An exposed valine, set in a short loop just after an aspartate and an asparagine, marks the centre of this site on a bacterial RHS repeat protein. The binder is an antibody Fv. Every structure and outcome here is a computed view of the interface, and none is a laboratory measurement.

Target sequence, possibly a single domain of the protein: MIYTRQRKRTQLPGGYFHLQEERSKTRVSGYGHGDHIKLKDEYGNIWRGSATRNPDNSVAYRFRDGQGRTLTGVSDNVAVTLRDEKGNTWKGVVD

Starting design: VH: QVQLVQSGAEVKKPGASVKVSCKASGYTFTNNTMHWVRQAPGQGLEWMGYISPNVAYTKYNEKFKGKATMTSDTSASTAYMELSSLRSDDTAVYYCARYEMSGRALRYWGQGTTVTVSS VL: DIVMTQSPSTLSASVGDRVTITCKASQSIQNWLAWYQQKPGKAPKLLISDATKLQSGVPSRFSGSGSGTEFTLTISSLQPDDFATYFCQQLYGKPFTFGQGTKLEIK

Predicted complex (target, then binder):
């Protein structure tokens, strides 16, 4: 039972995130898989969210900060691109 | 117009190092990862790894860990690849190429840099 | 590593021929496959991404098909400019391996 849960959890999408907002150059980084992903920007703001694997093996992300702002988007095996509700773009990598 | 211009050909002796440059223009340098690909004489293409300039992150093909070091200078819009402890089998053309997430491919390529290692 | 196997290694054909080049992956790569053309002394040129998406400025006689483990590049009517070496590349799993290449020669 424990090993089965650990295997499913380690197979969940995610990893180590390294992102930057295009306009402000604010950096955000973090770690997590599945429904337990936490990102922190250089000002201390916390974003929490989840990753869902698409049928084509790309990954969809949805994050929310403490103020209810959202980040959504996708990754492939190289790059991550996210958008916030104001249309700002966040780019980087997940490894 | 996106353009990647690489440094000129190099002839080196075994044991030396070489640093290849790839200067980007026509786009915001930090928007894309830059990949490096090698092609030995008469051979196919071999993916070496990439650098993400905006987050200063590198990913290497395990085959080239310890041989290649990828860096970038954002103020110069330039990516670099250094090869250390050169051997004759490092003789190849080395390409930089810009990755496209939309389409998942290496769309823009530098002209290539020939590195020749001979005793 | 995901091994990409191209066939044939060399292909002789005449202007006007319909030509197919096959690329097989050692495991499923979905449709995360690119095709490149390379002429001697030149960098590779992207032809097709995501297995089937023709790149801007590439002639419509080029087409790609397949998904999973088997992929095909087709040239419907060969032109003199098409004699070159062709490579597939998977971008599904690191390292992002290339096929060994197919040299297309004039008959």
């Amino acid at each position: 039972m424990i090993y089965t849960r650990q295997r499913k959890r380690t197979q969940l999408p995610g990893g180590y995130f390294h992102l930057q907002e295009e306009r402000s150059k604010t950096r955000v980084s973090g770690y997590g898989h599945g429904d337990h992903i936490k990102l922190k920007d250089e000002y201390g703001n916390i974003w929490r969210g989840s990753a869902t694997r698409n049928p084509d093996n790309s990954v969809a992300y949805r994050f929310r900060d403490g103020q209810g702002r959202t980040l959504t988007g996708v990754s492939d095996n190289v790059a991550v691109t996210l958008r916030d509700e104001k249309g700002n773009t966040w780019k980087g990598v997940v490894d | 117009q996106v353009q990647l211009v690489q440094s000129g050909a190099e002839v080196k002796k075994p044991g030396a190092s070489v640093k290849v440059s790839c200067k980007a223009s026509g786009y915001t340098f930090t928007n894309n990862t830059m990949h490096w690909v090698r092609q030995a004489p008469g051979q196919g293409l071999e993916w070496m790894g990439y650098i993400s300039p905006n987050v200063a992150y590198t990913k290497y093909n395990e085959k080239f860990k310890g041989k290649a070091t990828m860096t970038s200078d954002t103020s110069a819009s330039t990516a670099y690849m250094e090869l250390s402890s050169l051997r004759s089998d490092d003789t190849a053309v080395y390409y930089c190429a810009r990755y496209e997430m939309s389409g998942r491919a290496l769309r823009y390529w530098g002209q290539g840099t020939t590195v020749t290692v001979s005793s | 590593d995901i091994v990409m196997t191209q066939s044939p290694s060399t292909l002789s054909a005449s202007v006007g021929d319909r030509v197919t080049i096959t690329c097989k992956a050692s495991q499923s790569i979905q449709n995360w496959l690119a095709w490149y053309q390379q002429k001697p002394g030149k960098a590779p040129k992207l032809l097709i991404s995501d297995a089937t998406k023709l790149q801007s400025g590439v002639p419509s006689r080029f087409s790609g098909s397949g998904s999973g483990t088997e992929f095909t590049l087709t040239i419907s009517s060969l032109q003199p400019d098409d004699f070159a070496t062709y490579f597939c590349q998977q971008l599904y799993g690191k390292p992002f391996t290339f096929g060994q290449g197919t040299k297309l020669e004039i008959k």

Numbering is sequential along each chain and follows no antibody scheme. At the start, that valine, target Val78, is surrounded by heavy-chain Thr33, Tyr50 and Tyr99 and light-chain Phe96. The third heavy-chain loop meets target Asp76, and the light chain covers target Asn77 and Asn57. The second heavy-chain loop reaches target His18, Leu19 and the stretch from Lys91 to Asp95. Each variant is made from the baseline, the best design so far, and compared with it.

If heavy-chain Lys59Leu goes ahead, the baseline is predicted to remain the better binder. The lysine forms a salt bridge with target Asp95, which leucine cannot do. The lost charge may matter, but the variant cannot be placed on the target reliably enough to tell.

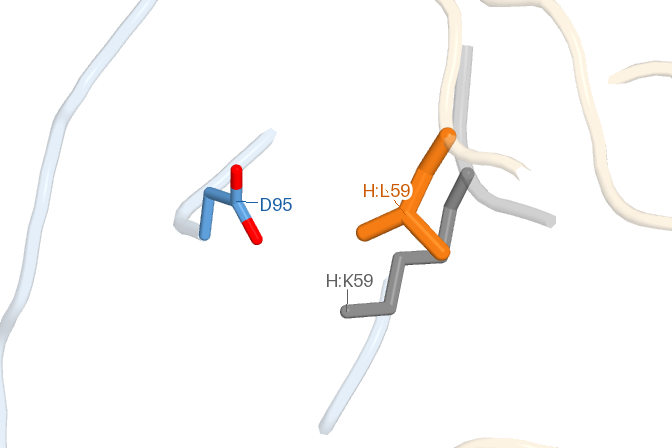
Heavy-chain Lys59Leu beside target Asp95, with the old side chain in gray, the new one in orange and the target in blue. In every panel, a dashed line is a polar contact in that particular model; the text follows the consensus of the predictions, so the two can differ.

Think of heavy-chain Thr33Phe as a large downgrade to predicted binding. The small threonine rests against target Val78, and with phenylalanine the modelled complex becomes uncertain. A ring probably needs more room than this crowded part of the interface offers.

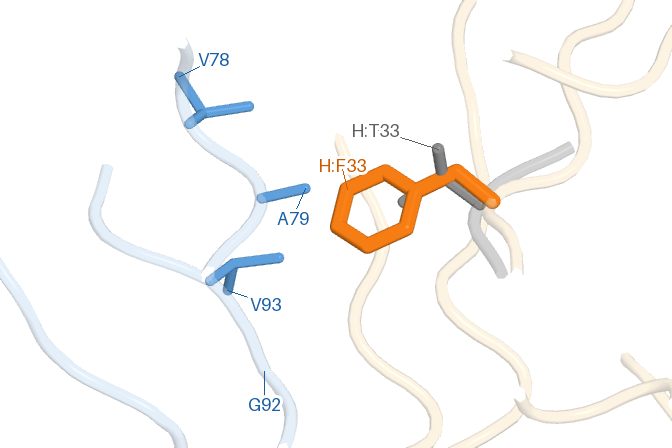
Heavy-chain Thr33Phe with target Val78, Ala79, Gly92 and Val93.

In the heavy-chain Tyr99Ala variant, predicted recognition of the target is far poorer than in the baseline. Tyrosine hydrogen-bonds to target Asp76 and lies against both that residue and Val78. The variant has no dependable pose, but a methyl group is unlikely to replace either the polar contact or the ring surface.

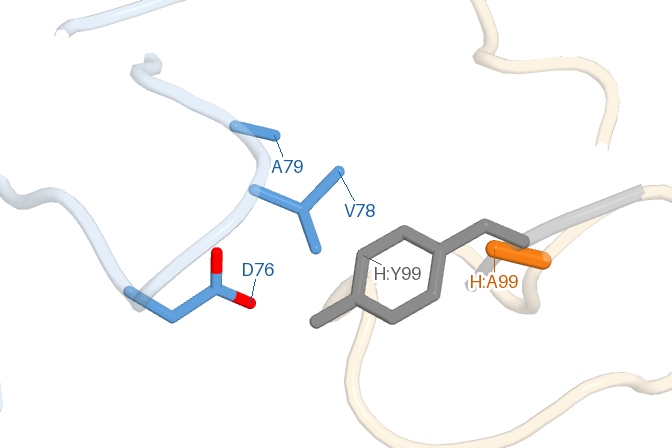
Heavy-chain Tyr99Ala, laid onto the baseline pose, with target Asp76, Val78 and Ala79.

It seems from the prediction that the light-chain Gln30Tyr variant binds more strongly than the baseline. Both side chains lean on target Asn57, so the partner stays the same. A flat ring may give the asparagine a broader, steadier surface than flexible glutamine does. The mutation is carried forward into the new baseline.

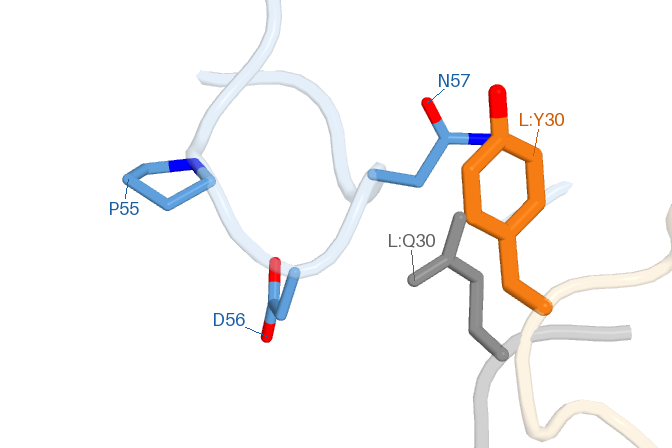
Light-chain Gln30Tyr with target Pro55, Asp56 and Asn57.

If light-chain Trp32Tyr is made, the baseline is expected to be the better binder by far. Tryptophan spans target Asn57, Ser58, Asp76 and Asn77, whereas tyrosine finds no consistent partner. Heavy-chain His35 also loses target Val78, and heavy-chain Met101 loses target Val74 and Ser75. The broad indole apparently helps seat the whole Fv in a way the smaller ring cannot.

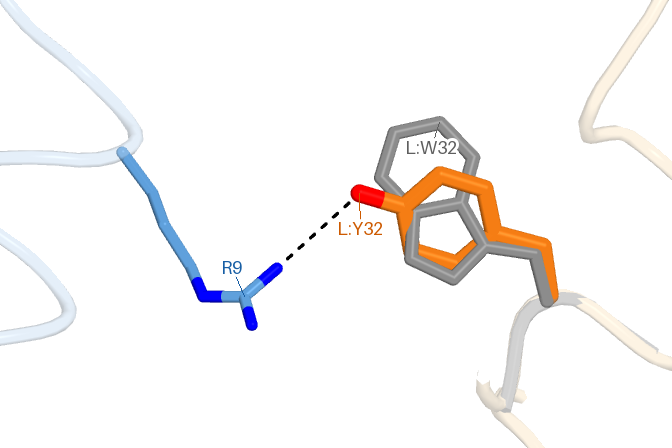
Light-chain Trp32Tyr, with the old binder laid onto the new pose and target Arg9 drawn.

Think of light-chain Tyr30Leu as a steep step down in modelled binding. Leucine only grazes target Asn57, where tyrosine sits against it. Light-chain Trp32 comes away from target Ser58 and Asp76, and heavy-chain His35 from target Val78, although heavy-chain Met101 picks up target Asp76. A branched aliphatic group seems a poor substitute for the ring on this polar patch.

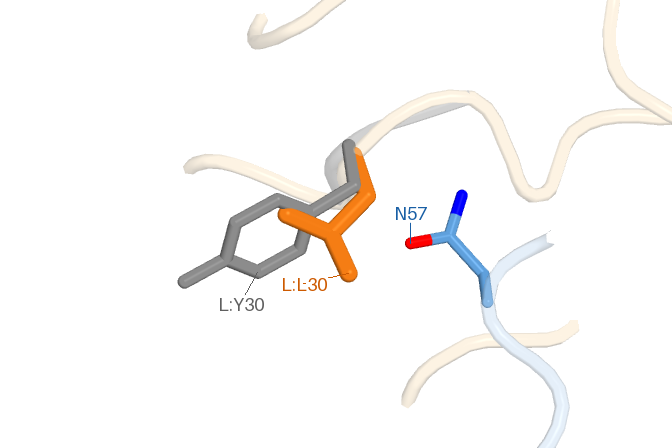
Light-chain Tyr30Leu near target Asn57, with the old binder laid onto the new pose.

In the heavy-chain Tyr50Phe variant, computed recognition improves over the baseline. The ring keeps its contact with target Val78, and shedding the hydroxyl may suit that nonpolar neighbour. Heavy-chain Met101 gains contact with target Asp76. Heavy-chain Lys59 loses its salt bridge to target Asp95, which suggests that this pairing is dispensable here. The variant becomes the baseline.

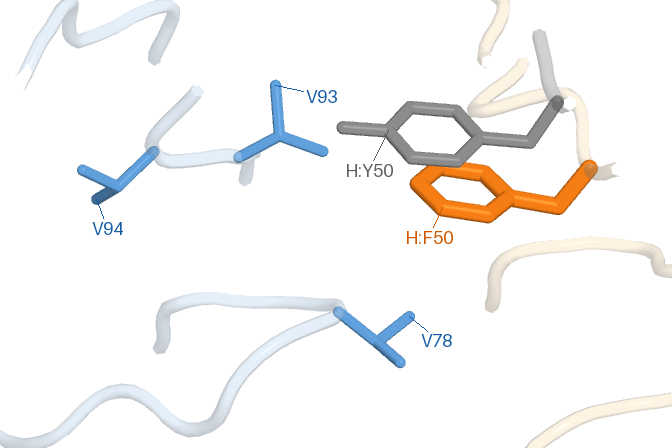
Heavy-chain Tyr50Phe with target Val78, Val93 and Val94.

The heavy-chain Thr30Trp variant seems, as modelled, to bind about as strongly as the baseline. Either side chain merely brushes target Lys25, so the added bulk finds little to do. Next door, heavy-chain Asn31 trades its backbone hydrogen bond to target Lys91 for a packing contact. Threonine stays.

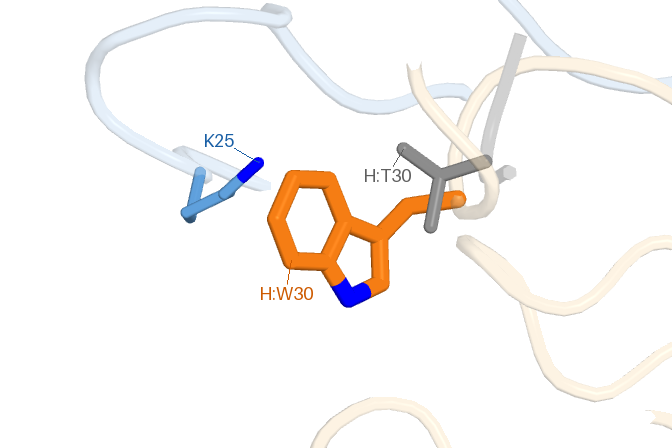
Heavy-chain Thr30Trp with target Lys25.

If light-chain Tyr92Phe goes ahead, the variant is predicted to match the baseline as a binder. A hydrogen bond to target Asn57 gives way to simple packing, while the backbone hydrogen bond to target Asn77 persists. The hydroxyl appears to add little, and the baseline is unchanged.

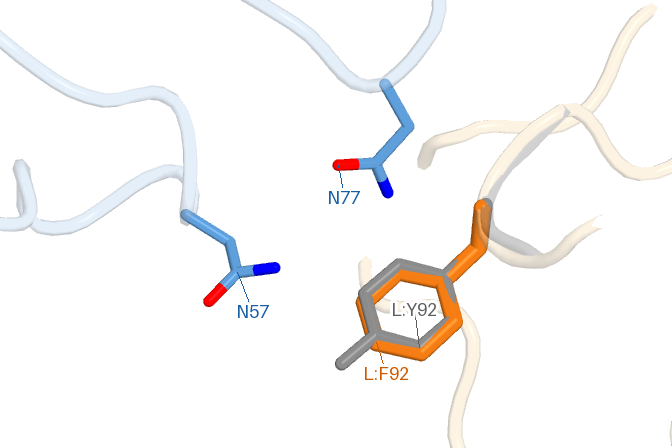
Light-chain Tyr92Phe with target Asn57 and Asn77.

Think of heavy-chain Tyr57Asn as a major downgrade to expected binding. Asparagine still touches target Val93 and hydrogen-bonds to target Asp95, but it lacks tyrosine's packing against the aspartate. This suggests that the ring's reach and surface matter, and that a hydrogen bond alone is not enough.

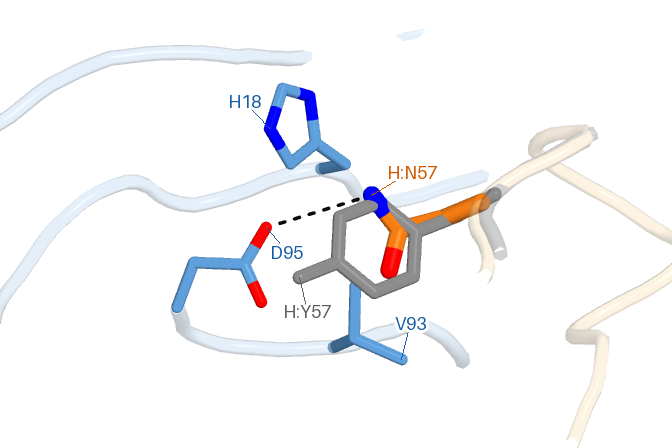
Heavy-chain Tyr57Asn with target His18, Val93 and Asp95.

In the heavy-chain Asn54Gln variant, modelled recognition is poorer than in the baseline. Asparagine hydrogen-bonds to the backbone of target Lys91, and its own backbone bonds to target Arg27. Glutamine gives up both, instead bonding to target Gln20 and resting against Lys91, while the salt bridge from heavy-chain Lys59 to target Asp95 returns. The extra methylene probably carries the amide past its backbone partner.

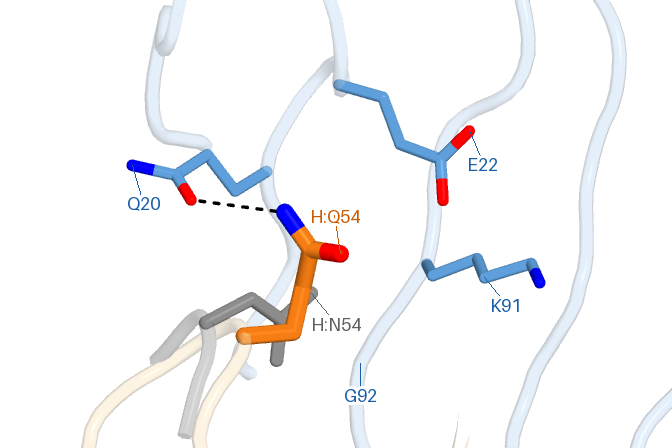
Heavy-chain Asn54Gln with target Gln20, Glu22, Lys91 and Gly92.

It seems from the computed complex that the heavy-chain Ser52Phe variant binds less strongly than the baseline. Serine hardly reaches target Val93, while phenylalanine presses on target Ala79, Lys91, Gly92 and Val93. The added contacts do not themselves explain the result, though the ring may be wedged into too narrow a space.

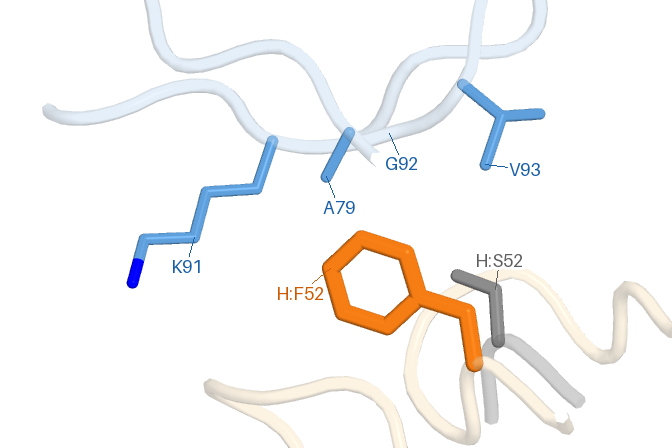
Heavy-chain Ser52Phe with target Ala79, Lys91, Gly92 and Val93.

If heavy-chain Asn54Tyr is introduced, the baseline is expected to stay the stronger binder. Tyrosine lies across target Gln20, Glu22 and Lys91, forming hydrogen bonds with Gln20 and Glu22, and heavy-chain Lys59 again pairs with target Asp95. As with glutamine, however, the original hydrogen bonds to target Arg27 and the Lys91 backbone disappear. The short asparagine's geometry seems worth more than the new contacts.

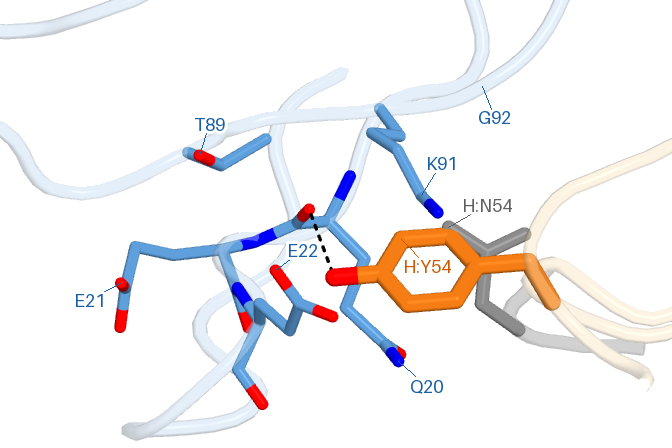
Heavy-chain Asn54Tyr with target residues including Gln20, Glu22 and Lys91.

Think of heavy-chain Tyr99Asp as a severe loss of predicted binding. As with alanine, no trustworthy pose emerges once the tyrosine that engages target Asp76 and Val78 is gone. The missing phenol is the likely common cause, and a carboxylate near target Asp76 could add repulsion.

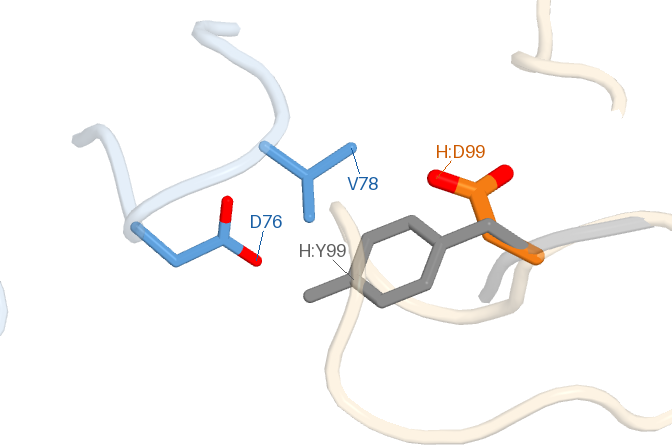
Heavy-chain Tyr99Asp, laid onto the baseline pose, with target Asp76 and Val78.

In the light-chain Tyr30Leu variant, now made on the baseline carrying heavy-chain Phe50, predicted recognition is again poorer, though by a smaller margin. Leucine keeps contact with target Asn57 this time. However, target Asp56 loses a salt bridge with heavy-chain Arg104, and its backbone loses a hydrogen bond from light-chain Trp32. Both leucine variants disturb that tryptophan, hinting that the tyrosine helps position it.

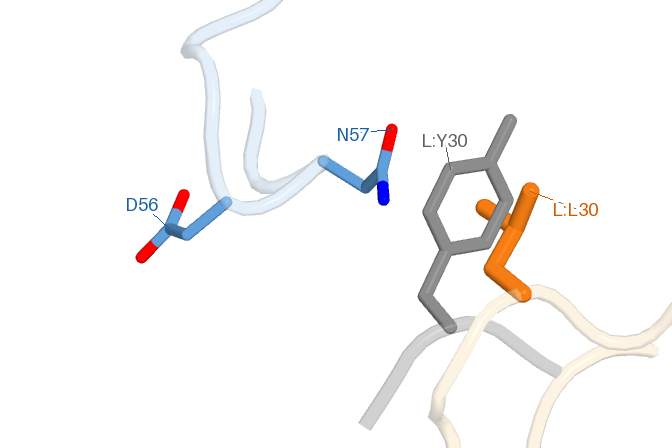
Light-chain Tyr30Leu with target Asp56 and Asn57.

The light-chain Tyr92Gly variant appears, in the model, to bind more strongly than the baseline. Glycine drops the hydrogen bond to target Asn57 but keeps the backbone bond to target Asn77, and light-chain Leu91 gains its own backbone bond to that same residue. Together with the neutral phenylalanine result, this suggests that the main chain does the work here, and that glycine lets the loop settle around the asparagine. The mutation joins the baseline.

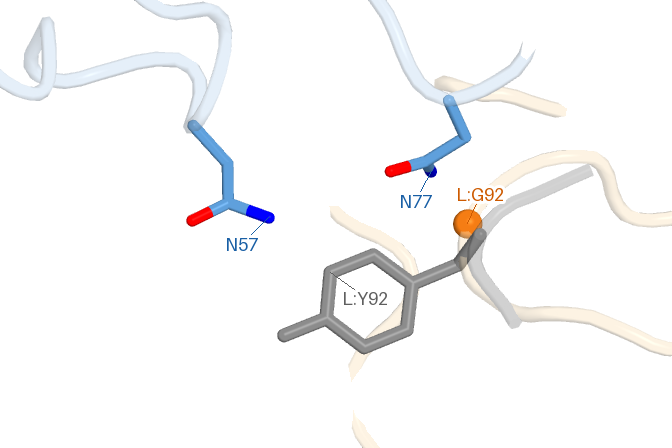
Light-chain Tyr92Gly with target Asn57 and Asn77.

If heavy-chain Ser52Trp goes ahead, the baseline is predicted to be much the better binder. Where serine only skims target Val93, tryptophan meets target His18, Lys91, Gly92 and Val93. Heavy-chain Asn31 and Asn54 lose their hydrogen bonds to target Lys91, the latter turning to target Gln20, and heavy-chain Val55 leaves target Leu19. Read alongside phenylalanine, this points to crowding that worsens with size.

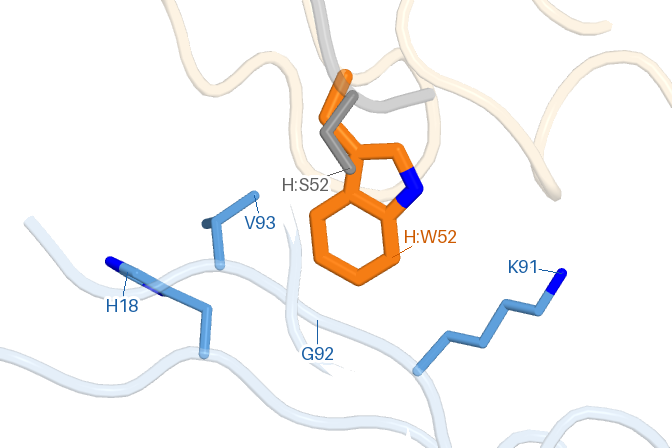
Heavy-chain Ser52Trp with target His18, Lys91, Gly92 and Val93.

The best design overall combines heavy-chain Tyr50Phe with light-chain Gln30Tyr/Tyr92Gly. It is predicted to bind far better than the start, and its interface is modelled with confidence.

Final design: VH: QVQLVQSGAEVKKPGASVKVSCKASGYTFTNNTMHWVRQAPGQGLEWMGFISPNVAYTKYNEKFKGKATMTSDTSASTAYMELSSLRSDDTAVYYCARYEMSGRALRYWGQGTTVTVSS VL: DIVMTQSPSTLSASVGDRVTITCKASQSIYNWLAWYQQKPGKAPKLLISDATKLQSGVPSRFSGSGSGTEFTLTISSLQPDDFATYFCQQLGGKPFTFGQGTKLEIK

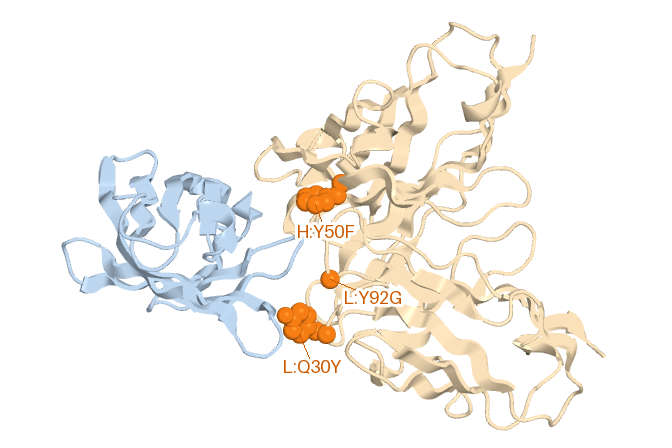
The whole final complex, with the target in pale blue, the binder in pale orange and the side chains that differ from the start as orange spheres.

The predictions favor a binder that closely surrounds the target loop from Asp76 to Val78. Around the valine, they prefer small heavy-chain Thr33 and the nonpolar ring of heavy-chain Phe50, with heavy-chain Tyr99 supplying both packing and a hydrogen bond to target Asp76. Target Asn77 is best met by backbone hydrogen bonds from the third light-chain loop, with glycine at position 92. Light-chain Trp32 links this region to target Asn57, where the aromatic face of light-chain Tyr30 fares better than glutamine or leucine. On the other flank, the predictions favor short heavy-chain Asn54 against the target Lys91 backbone and the full ring of heavy-chain Tyr57 over target Val93 and Asp95.

They argue against shrinking heavy-chain Tyr57, heavy-chain Tyr99 or light-chain Trp32, putting large rings at heavy-chain positions 33 and 52, lengthening heavy-chain Asn54, or replacing heavy-chain Lys59 with leucine. Extra contacts alone are a poor guide at this site, especially when they come at the expense of the hydrogen bonds to target Lys91.